The target is a tetratricopeptide repeat protein from an unclassified Wolbachia.

Target sequence: MFSRSLTGSKKHYDSDHFEIVKPLANLGTVYGTLGDPQKAKELFERALPIFEKHYGSGHVQVAKLLANLGIAYGALGDHKKQEELLEQALPIFEKHYGPDHPEVAKLLAELDDI

Starting antibody Fv, numbered sequentially along each chain: VH: QVQLQESGPGLVKPSETLSLTCTVSGGSISTRGYYWGWIRQPPGKGLEWIGSISASGFTSYNPSLKSRVTISVDTSKNQFSLKMNSMTAADTAVYYCARRRLFYDKRSSSEFYNYLDYWGQGTLVTVSS VL: QSALTQPPSVSGAPGQRVAISCTGSSAYVESIDSFHWYQQLPRTAPKLLIYGNSNRPSGVPDRFSGSQSGTSASLVITGLQPEDEADYFCQSYAYDINAYVFGTGTKVTVL

Folding the sequences together gives this model.
């Protein structure tokens, strides 16, 4: 389902490619919940460049994916990468939600746990 | 220990713009989890939140003041500032800068904390002709 | 009207107990979270006294305590001392308006 020949719907890349990749981000979250952070990381890494192209790198949906990827790295023991990704997401969260918002506080709590 | 100090004029004429600066020492304005706020207190009255700013420059304002308030940050000087337009006698107050702690305790009942842990000494601003 | 209401004043003799209530108005009751308390000594800036309902920062004596029940909070001062004569403000965050809300303030008088 996620791969097709050039004679299929692959020729409509931007919207169709994003629609194929969007379920991968959701599946990455499921694998993280199930305790498989390596699989979660792989799925988030595949999804990230397509989310960036679709939304733009400063969009909150990209920041959410960065945060999820950071949490996956942390679960794998790479706390330096975790911190980098969560800090990259933070100003995007502040812009989107405002500096007083609980979602910003939740992201800060993940950073404080490192 | 973080310290905050307000600076600016103590007297402003009606209809003019108030401009105040808060200098942060003993810590960086860019420290994660901390935000920077302005509060005022008319003589003999309570505290009124004006607004806050992140080190990245994103703001939140009291809706009743938003149309005349601009808060800005200069991380290279470890400072943040308040501008308030169209001052009137009702704006006479002590103006405080403060550091704001934003915290979420995901272990407990998921408590959201939003409080002011350090305050400047305050500066009286009188609006008089 | 303020979103958080406090009695205008309370008083007690040295060594006694006083309590200060902080009550959320019905307009904000479902969107008020943790309560924080500030002490303002005469002609000084407010100082953080209690955060997160009941936590004391370093340097705050244990005769100050706080609690929350529903949308109301209480600050209790036991062993009241002359230096406790001050104004006390509660503060919370109102999600509905995305803003800080301060209580109306309580003057504590030591008799």
């Amino acid at each position: 389902m996620f791969s097709r020949s050039l004679t299929g719907s692959k020729k409509h890349y931007d919207s169709d490619h994003f629609e194929i990749v969007k379920p991968l981000a959701n599946l990455g979250t499921v694998y993280g919940t199930l305790g498989d952070p390596q699989k979660a990381k792989e799925l988030f890494e595949r999804a990230l460049p397509i989310f960036e192209k679709h939304y733009g790198s400063g969009h909150v949906q990209v920041a959410k994916l960065l945060a999820n990827l950071g949490i996956a790295y942390g679960a794998l023991g790479d706390h330096k990468k975790q911190e980098e990704l969560l800090e990259q997401a933070l100003p995007i969260f502040e812009k989107h939600y405002g500096p007083d918002h609980p979602e910003v506080a939740k992201l800060l709590a993940e950073l404080d746990d490192i | 220990q973080v310290q905050l100090q307000e600076s600016g004029p103590g007297l402003v004429k009606p209809s003019e713009t108030l401009s105040l600066t808060c200098t942060v020492s003993g810590g960086s304005i860019s420290t994660r989890g901390y935000y920077w706020g302005w509060i005022r207190q008319p003589p003999g009255k309570g505290l009124e939140w004006i607004g806050s700013i992140s080190a990245s420059g994103f703001t939140s304002y009291n809706p009743s003041l938003k149309s005349r308030v601009t808060i800005s940050v200069d991380t290279s000087k470890n400072q943040f500032s308040l501008k308030m337009n169209s001052m009137t006698a009702a704006d006479t107050a002590v103006y405080y800068c403060a550091r704001r702690r934003l915290f979420y305790d995901k272990r407990s009942s998921s408590e959201f904390y939003n409080y002011l842990d350090y305050w400047g000494q305050g500066t009286l601003v009188t609006v008089s002709s | 009207q303020s979103a958080l209401t406090q009695p205008p004043s309370v008083s007690g003799a040295p060594g006694q107990r006083v309590a200060i209530s902080c009550t959320g108005s019905s307009a904000y009751v479902e969107s008020i979270d943790s309560f924080h308390w500030y002490q303002q000594l005469p002609r000084t800036a407010p100082k953080l006294l209690i955060y997160g309902n009941s936590n004391r920062p370093s340097g705050v004596p244990d005769r100050f305590s706080g609690s929350q029940s529903g949308t109301s909070a209480s600050l209790v001062i036991t062993g009241l001392q002359p230096e406790d004569e001050a104004d006390y403000f509660c503060q919370s965050y109102a999600y509905d308006i995305n803003a800080y809300v301060f209580g109306t303030g309580t003057k504590v008088t030591v008799l």

All structures and binding effects described here are predicted by computation, not measured in a laboratory.

Where heavy-chain Arg32→Pro and Leu102→Glu are made in trial 1, predicted affinity falls steeply from that of the starting design, which remains the reference. The variant cannot be placed reliably on the target. In the reference, Arg32 in CDR-H1 forms salt bridges with target Glu83 and Glu87, while Leu102 in CDR-H3 lies against target Val104, Ala105 and Leu108. Losing the bridges and pushing a charge into a hydrophobic patch could each be costly.

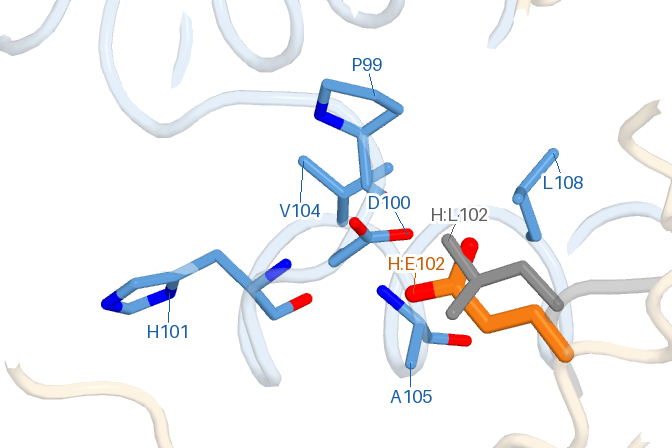
Heavy-chain Leu102→Glu near target Val104, Ala105 and Leu108, with the old side chain gray, the new one orange and target residues blue. Each close-up shows one of several predicted models, with close polar atoms joined by dashes; some don't hold up in repeat predictions, and the text doesn't count them.

In trial 2, the verdict on heavy-chain Arg32→Lys with Ser56→Thr is greatly reduced predicted binding, again without a trustworthy model of the complex. Lysine keeps the charge but lacks arginine's broad guanidinium group, which may matter for bridging the target's glutamates. Ser56 in CDR-H2 only grazes target Pro91 and Glu94, though its replacement could share the blame.

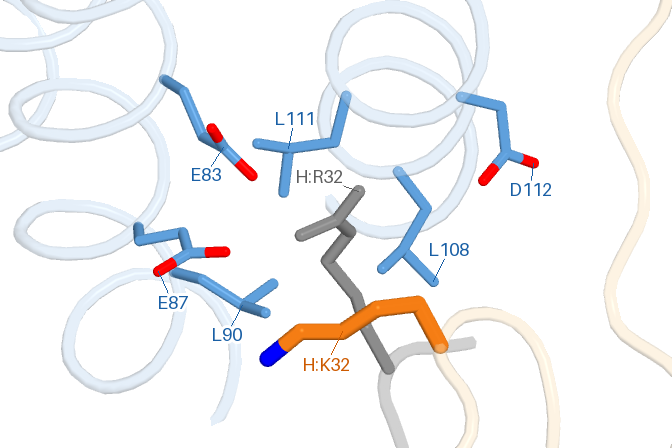
Heavy-chain Arg32→Lys near target Glu83, Glu87 and Leu111.

Carrying heavy-chain Ser56→Arg and light-chain Tyr95→Ser, the binder of trial 3 is expected to attach more firmly, and it becomes the reference. Arg56 reaches what serine hardly could, resting on target Pro91 and forming a salt bridge with Glu94. Ser95 in CDR-L3 gives up the tyrosine's contact with target Pro102, and heavy-chain Arg32 gains a bridge to target Asp112. The added positive charge beside an acidic helix is a plausible cause, although neither replacement is tested alone.

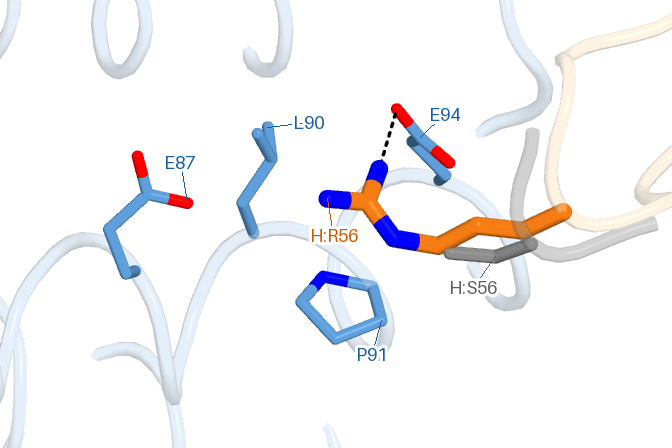
Heavy-chain Ser56→Arg near target Pro91 and Glu94.

Versus this reference, trial 4's variant with heavy-chain Arg32→Tyr and light-chain Tyr93→Phe is predicted to be the weaker binder. Arg32 pairs with target Glu87 and Asp112 and leans on Leu90, Leu108 and Leu111, whereas tyrosine keeps only Leu111. Phe93 in CDR-L3 still meets target Asp100 but loses Pro102. The missing salt bridges seem the likelier cost.

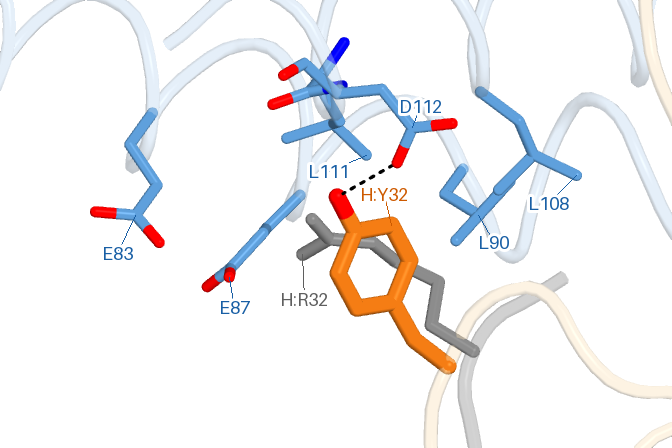
Heavy-chain Arg32→Tyr near target Glu87, Leu111 and Asp112.

In trial 5, combining heavy-chain Ser52→Asn, Tyr104→Glu, Lys106→Asn and Phe112→Tyr sharply reduces predicted binding and leaves the binder's placement uncertain. In the reference, Ser52 hydrogen-bonds to target Asp100. Within CDR-H3, Tyr104 covers target Ala105, Lys106 and Ala109, the binder's Lys106 bridges to target Glu110 and Asp113, and Phe112 sits by target Pro102. Removing a positive charge and adding a negative one probably suits this acidic surface poorly, but the effects cannot be separated.

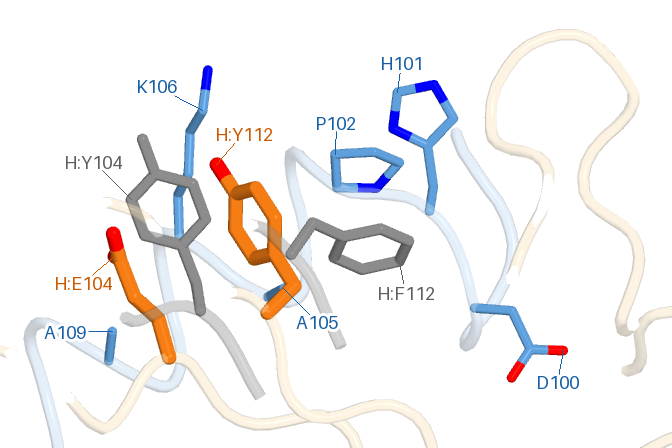
Heavy-chain Phe112→Tyr and Tyr104→Glu near target Pro102, Ala105, Lys106 and Ala109.

Where trial 6 makes heavy-chain Tyr35→Ser, Ser60→Ala and Phe112→Tyr along with light-chain Tyr93→Phe, predicted affinity climbs, giving a new reference. Tyr35 in CDR-H1 contacted target Glu94, Pro99 and Leu108; the small serine instead hydrogen-bonds to Asp100, as light-chain Tyr100 now does too. Ala60 gives up its own hydrogen bond to that aspartate. Tyr112 keeps target Pro102 and Ala105 but loses His101, and Phe93 keeps only Asp100.

Rearranged hydrogen bonds around target Asp100 may explain the gain, though no single replacement can claim it. Phe112→Tyr and Tyr93→Phe both appeared in weaker variants earlier, so a losing combination need not condemn all its members.

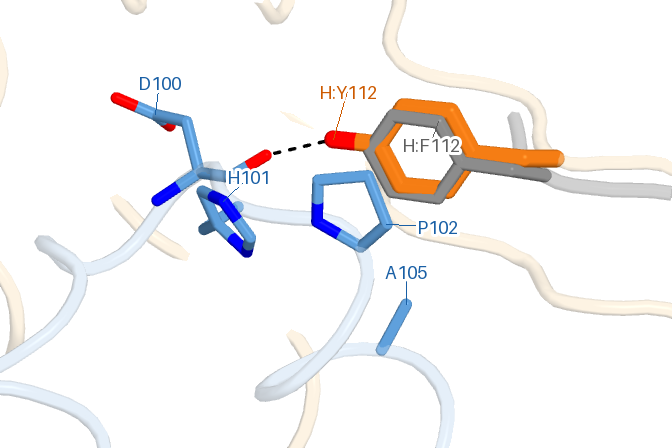
Heavy-chain Phe112→Tyr near target His101, Pro102 and Ala105.

The verdict on heavy-chain Arg56→Lys in trial 7 is reduced predicted binding. Arginine lies along target Leu90 and Glu94, while lysine merely brushes Glu94. Since the charge is unchanged, arginine's reach and flat end appear to matter.

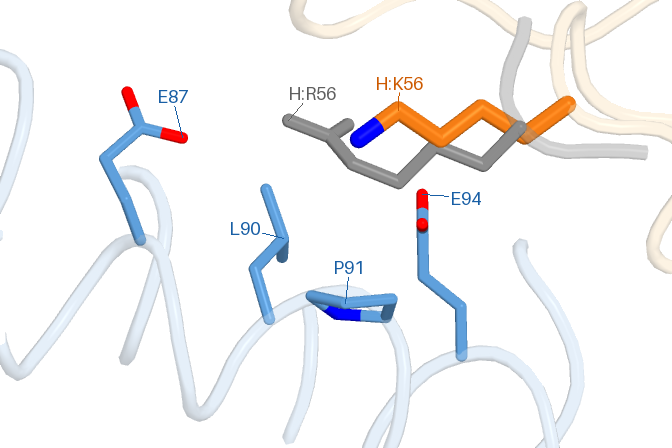
Heavy-chain Arg56→Lys near target Leu90 and Glu94.

Carrying heavy-chain Ala60→Gly, the binder of trial 8 is predicted to attach about as firmly, and the reference stands. Alanine only skims target Pro99 and Asp100, and glycine still skims Pro99, so the methyl group seems to contribute little.

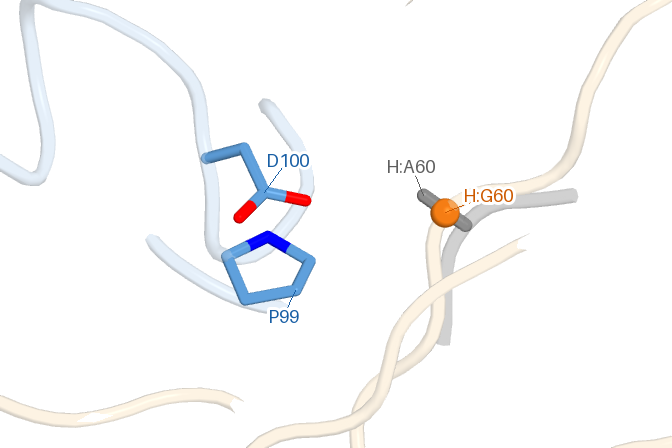
Heavy-chain Ala60→Gly near target Pro99 and Asp100.

Versus the reference, the heavy-chain Ser54→Ala and Arg56→Gln variant of trial 9 is modelled as the weaker binder. Ala54 exchanges a hydrogen bond to target Glu94 for contact with Pro99. The neutral Gln56 loses target Leu90 and scarcely reaches Glu94. Both CDR-H2 replacements loosen the hold on the same glutamate, which probably accounts for the decline.

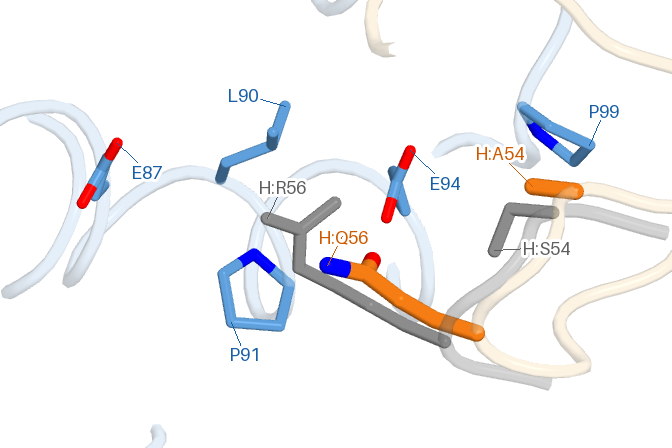
Heavy-chain Arg56→Gln and Ser54→Ala near target Leu90, Glu94 and Pro99.

In trial 10, heavy-chain Leu102→Phe boosts predicted binding and is carried into the reference. Leucine was touching target Val104 and Ala105; phenylalanine spans Ala105 and Leu108, and heavy-chain Lys106 also settles against target Ala109. This lone replacement earns the credit, presumably because a broad ring covers the helix's hydrophobic face better.

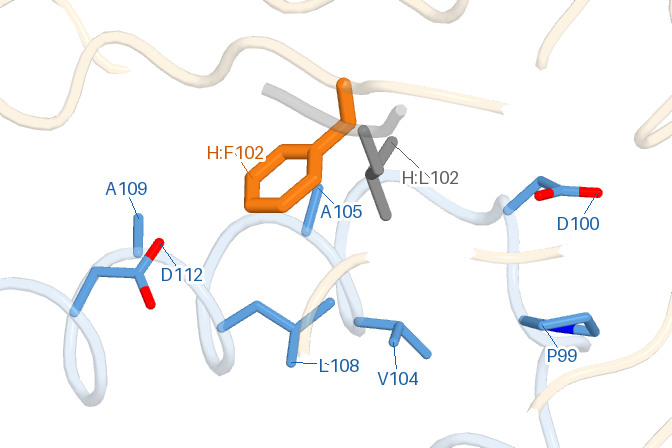
Heavy-chain Leu102→Phe near target Val104, Ala105 and Leu108.

Where heavy-chain Ser54→Lys is made in trial 11, predicted affinity drops sharply and no dependable binding arrangement emerges. Lysine might seem a natural partner for target Glu94, but serine is already close enough to hydrogen-bond with it. A much longer side chain probably has no room.

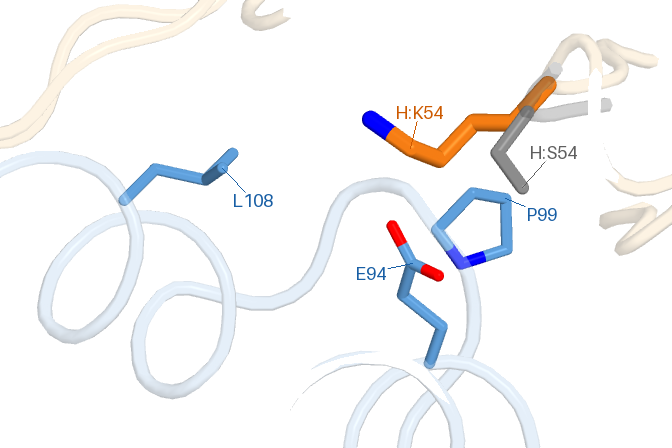
Heavy-chain Ser54→Lys near target Glu94, Pro99 and Leu108.

For trial 12, the verdict on heavy-chain Arg32→Tyr with Phe58→Ile is reduced predicted binding. Tyr32 turns the salt bridge with target Glu87 into a neutral hydrogen bond and loses Leu108. Ile58 in CDR-H2 retains target Glu94 and Lys95 but misses Pro91, which the ring covered. New contacts elsewhere, including heavy-chain Arg56 with target Pro91, apparently do not compensate.

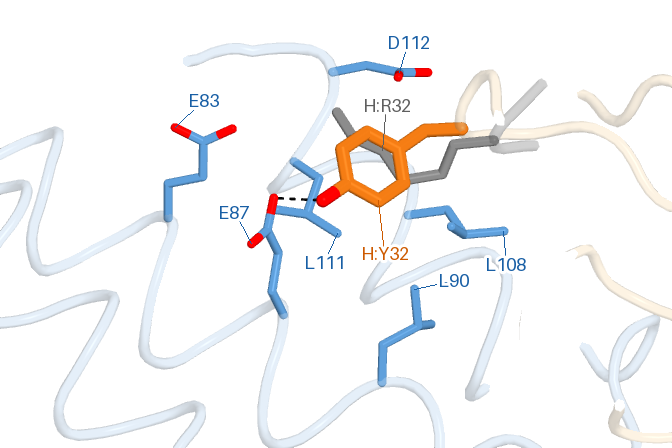
Heavy-chain Arg32→Tyr near target Glu87, Leu108 and Leu111.

Carrying heavy-chain Thr59→Ser in trial 13, the binder is expected to attach with roughly equal firmness, so the replacement is not kept. Either residue makes only glancing contact with target Gly98 and Pro99, leaving little to gain or lose.

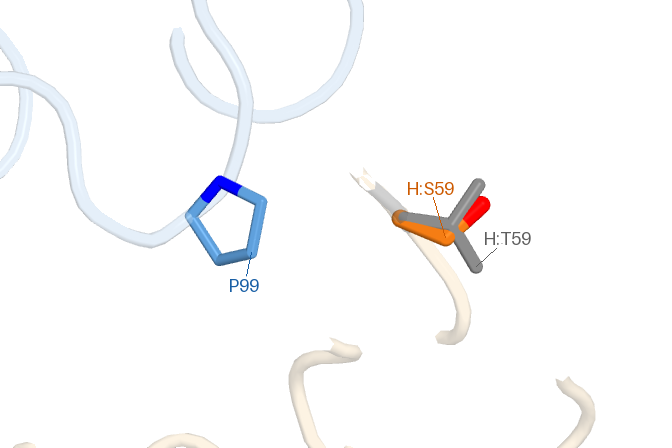
Heavy-chain Thr59→Ser near target Pro99.

Versus the reference, trial 14's light-chain Ser31→Asn variant is predicted to be about as good a binder and is not adopted. Neither side chain at this CDR-L1 position engages the target consistently.

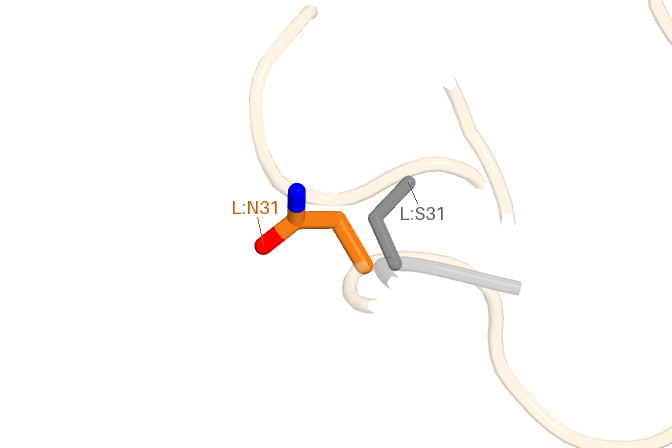
Light-chain Ser31→Asn, with no target residue close enough to draw.

In trial 15, heavy-chain Arg32→Leu, Ile53→Arg, Phe58→Leu and Phe102→Ile together greatly reduce predicted binding, and the complex cannot be modelled with confidence. The set removes the charge that pairs with target Glu87 and the rings that cover target Pro91 and Leu108. It also puts a long, charged residue where Ile53 lightly touched target Pro99. Any of these could contribute.

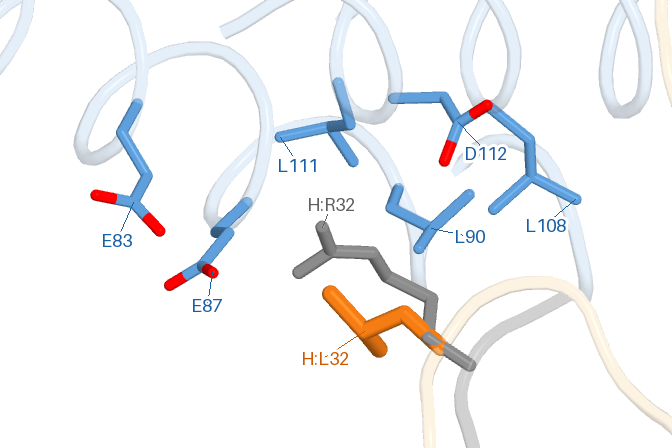
Heavy-chain Arg32→Leu near target Glu87, Leu108 and Leu111.

Where light-chain Tyr28→Asp is made in trial 16, predicted affinity is essentially preserved, and the reference stays. Neither residue makes lasting contact from this part of CDR-L1, which may be why a negative charge is tolerated. Heavy-chain Arg32 picks up a salt bridge with target Glu83, to no evident benefit.

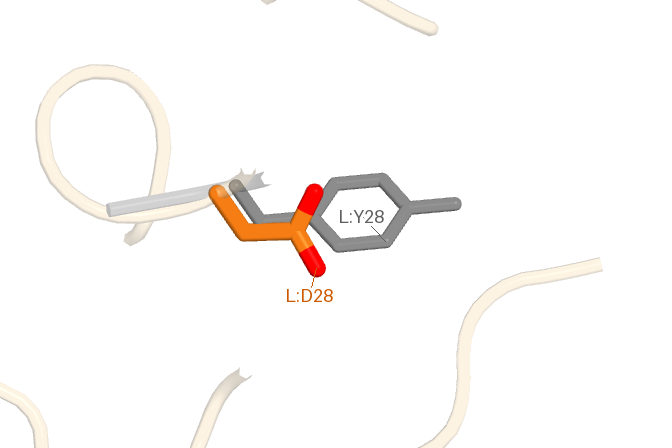
Light-chain Tyr28→Asp, with no target residue close enough to draw.

The verdict on heavy-chain Arg100→Tyr in trial 17 is reduced predicted binding. This CDR-H3 arginine forms a salt bridge with target Asp100 and a hydrogen bond to the backbone of Pro99, whereas tyrosine finds no stable partner. Heavy-chain Ser54 and Arg56 also lose their hold on target Glu94. Despite some new contacts elsewhere, this suggests that the arginine helps position neighbouring loops.

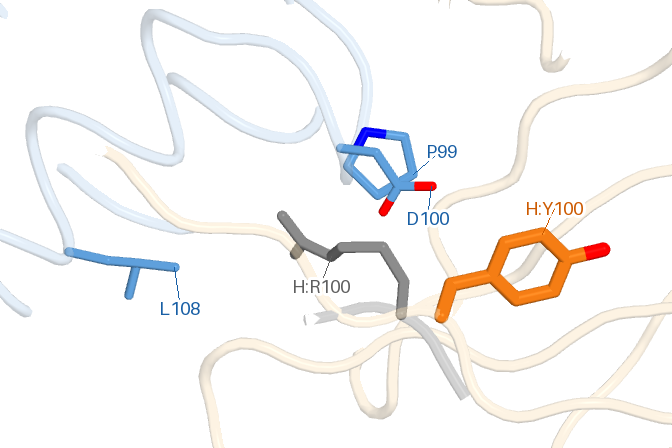
Heavy-chain Arg100→Tyr near target Pro99 and Asp100.

The best design is therefore the one from trial 10, with a confidently modelled interface and far stronger predicted binding than the start. It carries heavy-chain Tyr35→Ser, Ser56→Arg, Ser60→Ala, Leu102→Phe and Phe112→Tyr, plus light-chain Tyr93→Phe and Tyr95→Ser.

Final sequence: VH: QVQLQESGPGLVKPSETLSLTCTVSGGSISTRGYSWGWIRQPPGKGLEWIGSISARGFTAYNPSLKSRVTISVDTSKNQFSLKMNSMTAADTAVYYCARRRFFYDKRSSSEYYNYLDYWGQGTLVTVSS VL: QSALTQPPSVSGAPGQRVAISCTGSSAYVESIDSFHWYQQLPRTAPKLLIYGNSNRPSGVPDRFSGSQSGTSASLVITGLQPEDEADYFCQSFASDINAYVFGTGTKVTVL

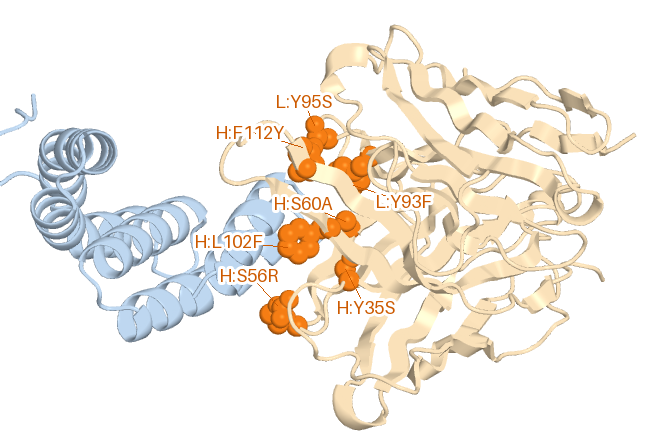
The whole final complex, with the target pale blue, the binder pale orange and side chains that differ from the start as orange spheres.

Against this target, the predictions favor positive charges placed beside its acidic residues: heavy-chain Arg32 at target Glu87, Arg56 at Glu94, Arg100 at Asp100, and Lys106 at Glu110 and Asp113. Single replacements support arginine most directly at positions 56 and 100. The favored design also supplies hydroxyl groups, with heavy-chain Ser54 bonding to target Glu94, and heavy-chain Ser35, Ser52 and light-chain Tyr100 surrounding target Asp100. Aromatic rings cover the nonpolar patches: heavy-chain Phe102 on target Ala105 and Leu108, with Phe58 on Pro91, Tyr104 on Ala105 and Ala109, and Tyr112 on Pro102.

The predictions argue against replacing those arginines, even with lysine where it is tried, and against a long side chain at heavy-chain position 54. Less directly, they discourage acidic residues at heavy-chain positions 102 and 104. The changes tried at heavy-chain 59 and light-chain 28 and 31, like trimming heavy-chain Ala60, make little predicted difference.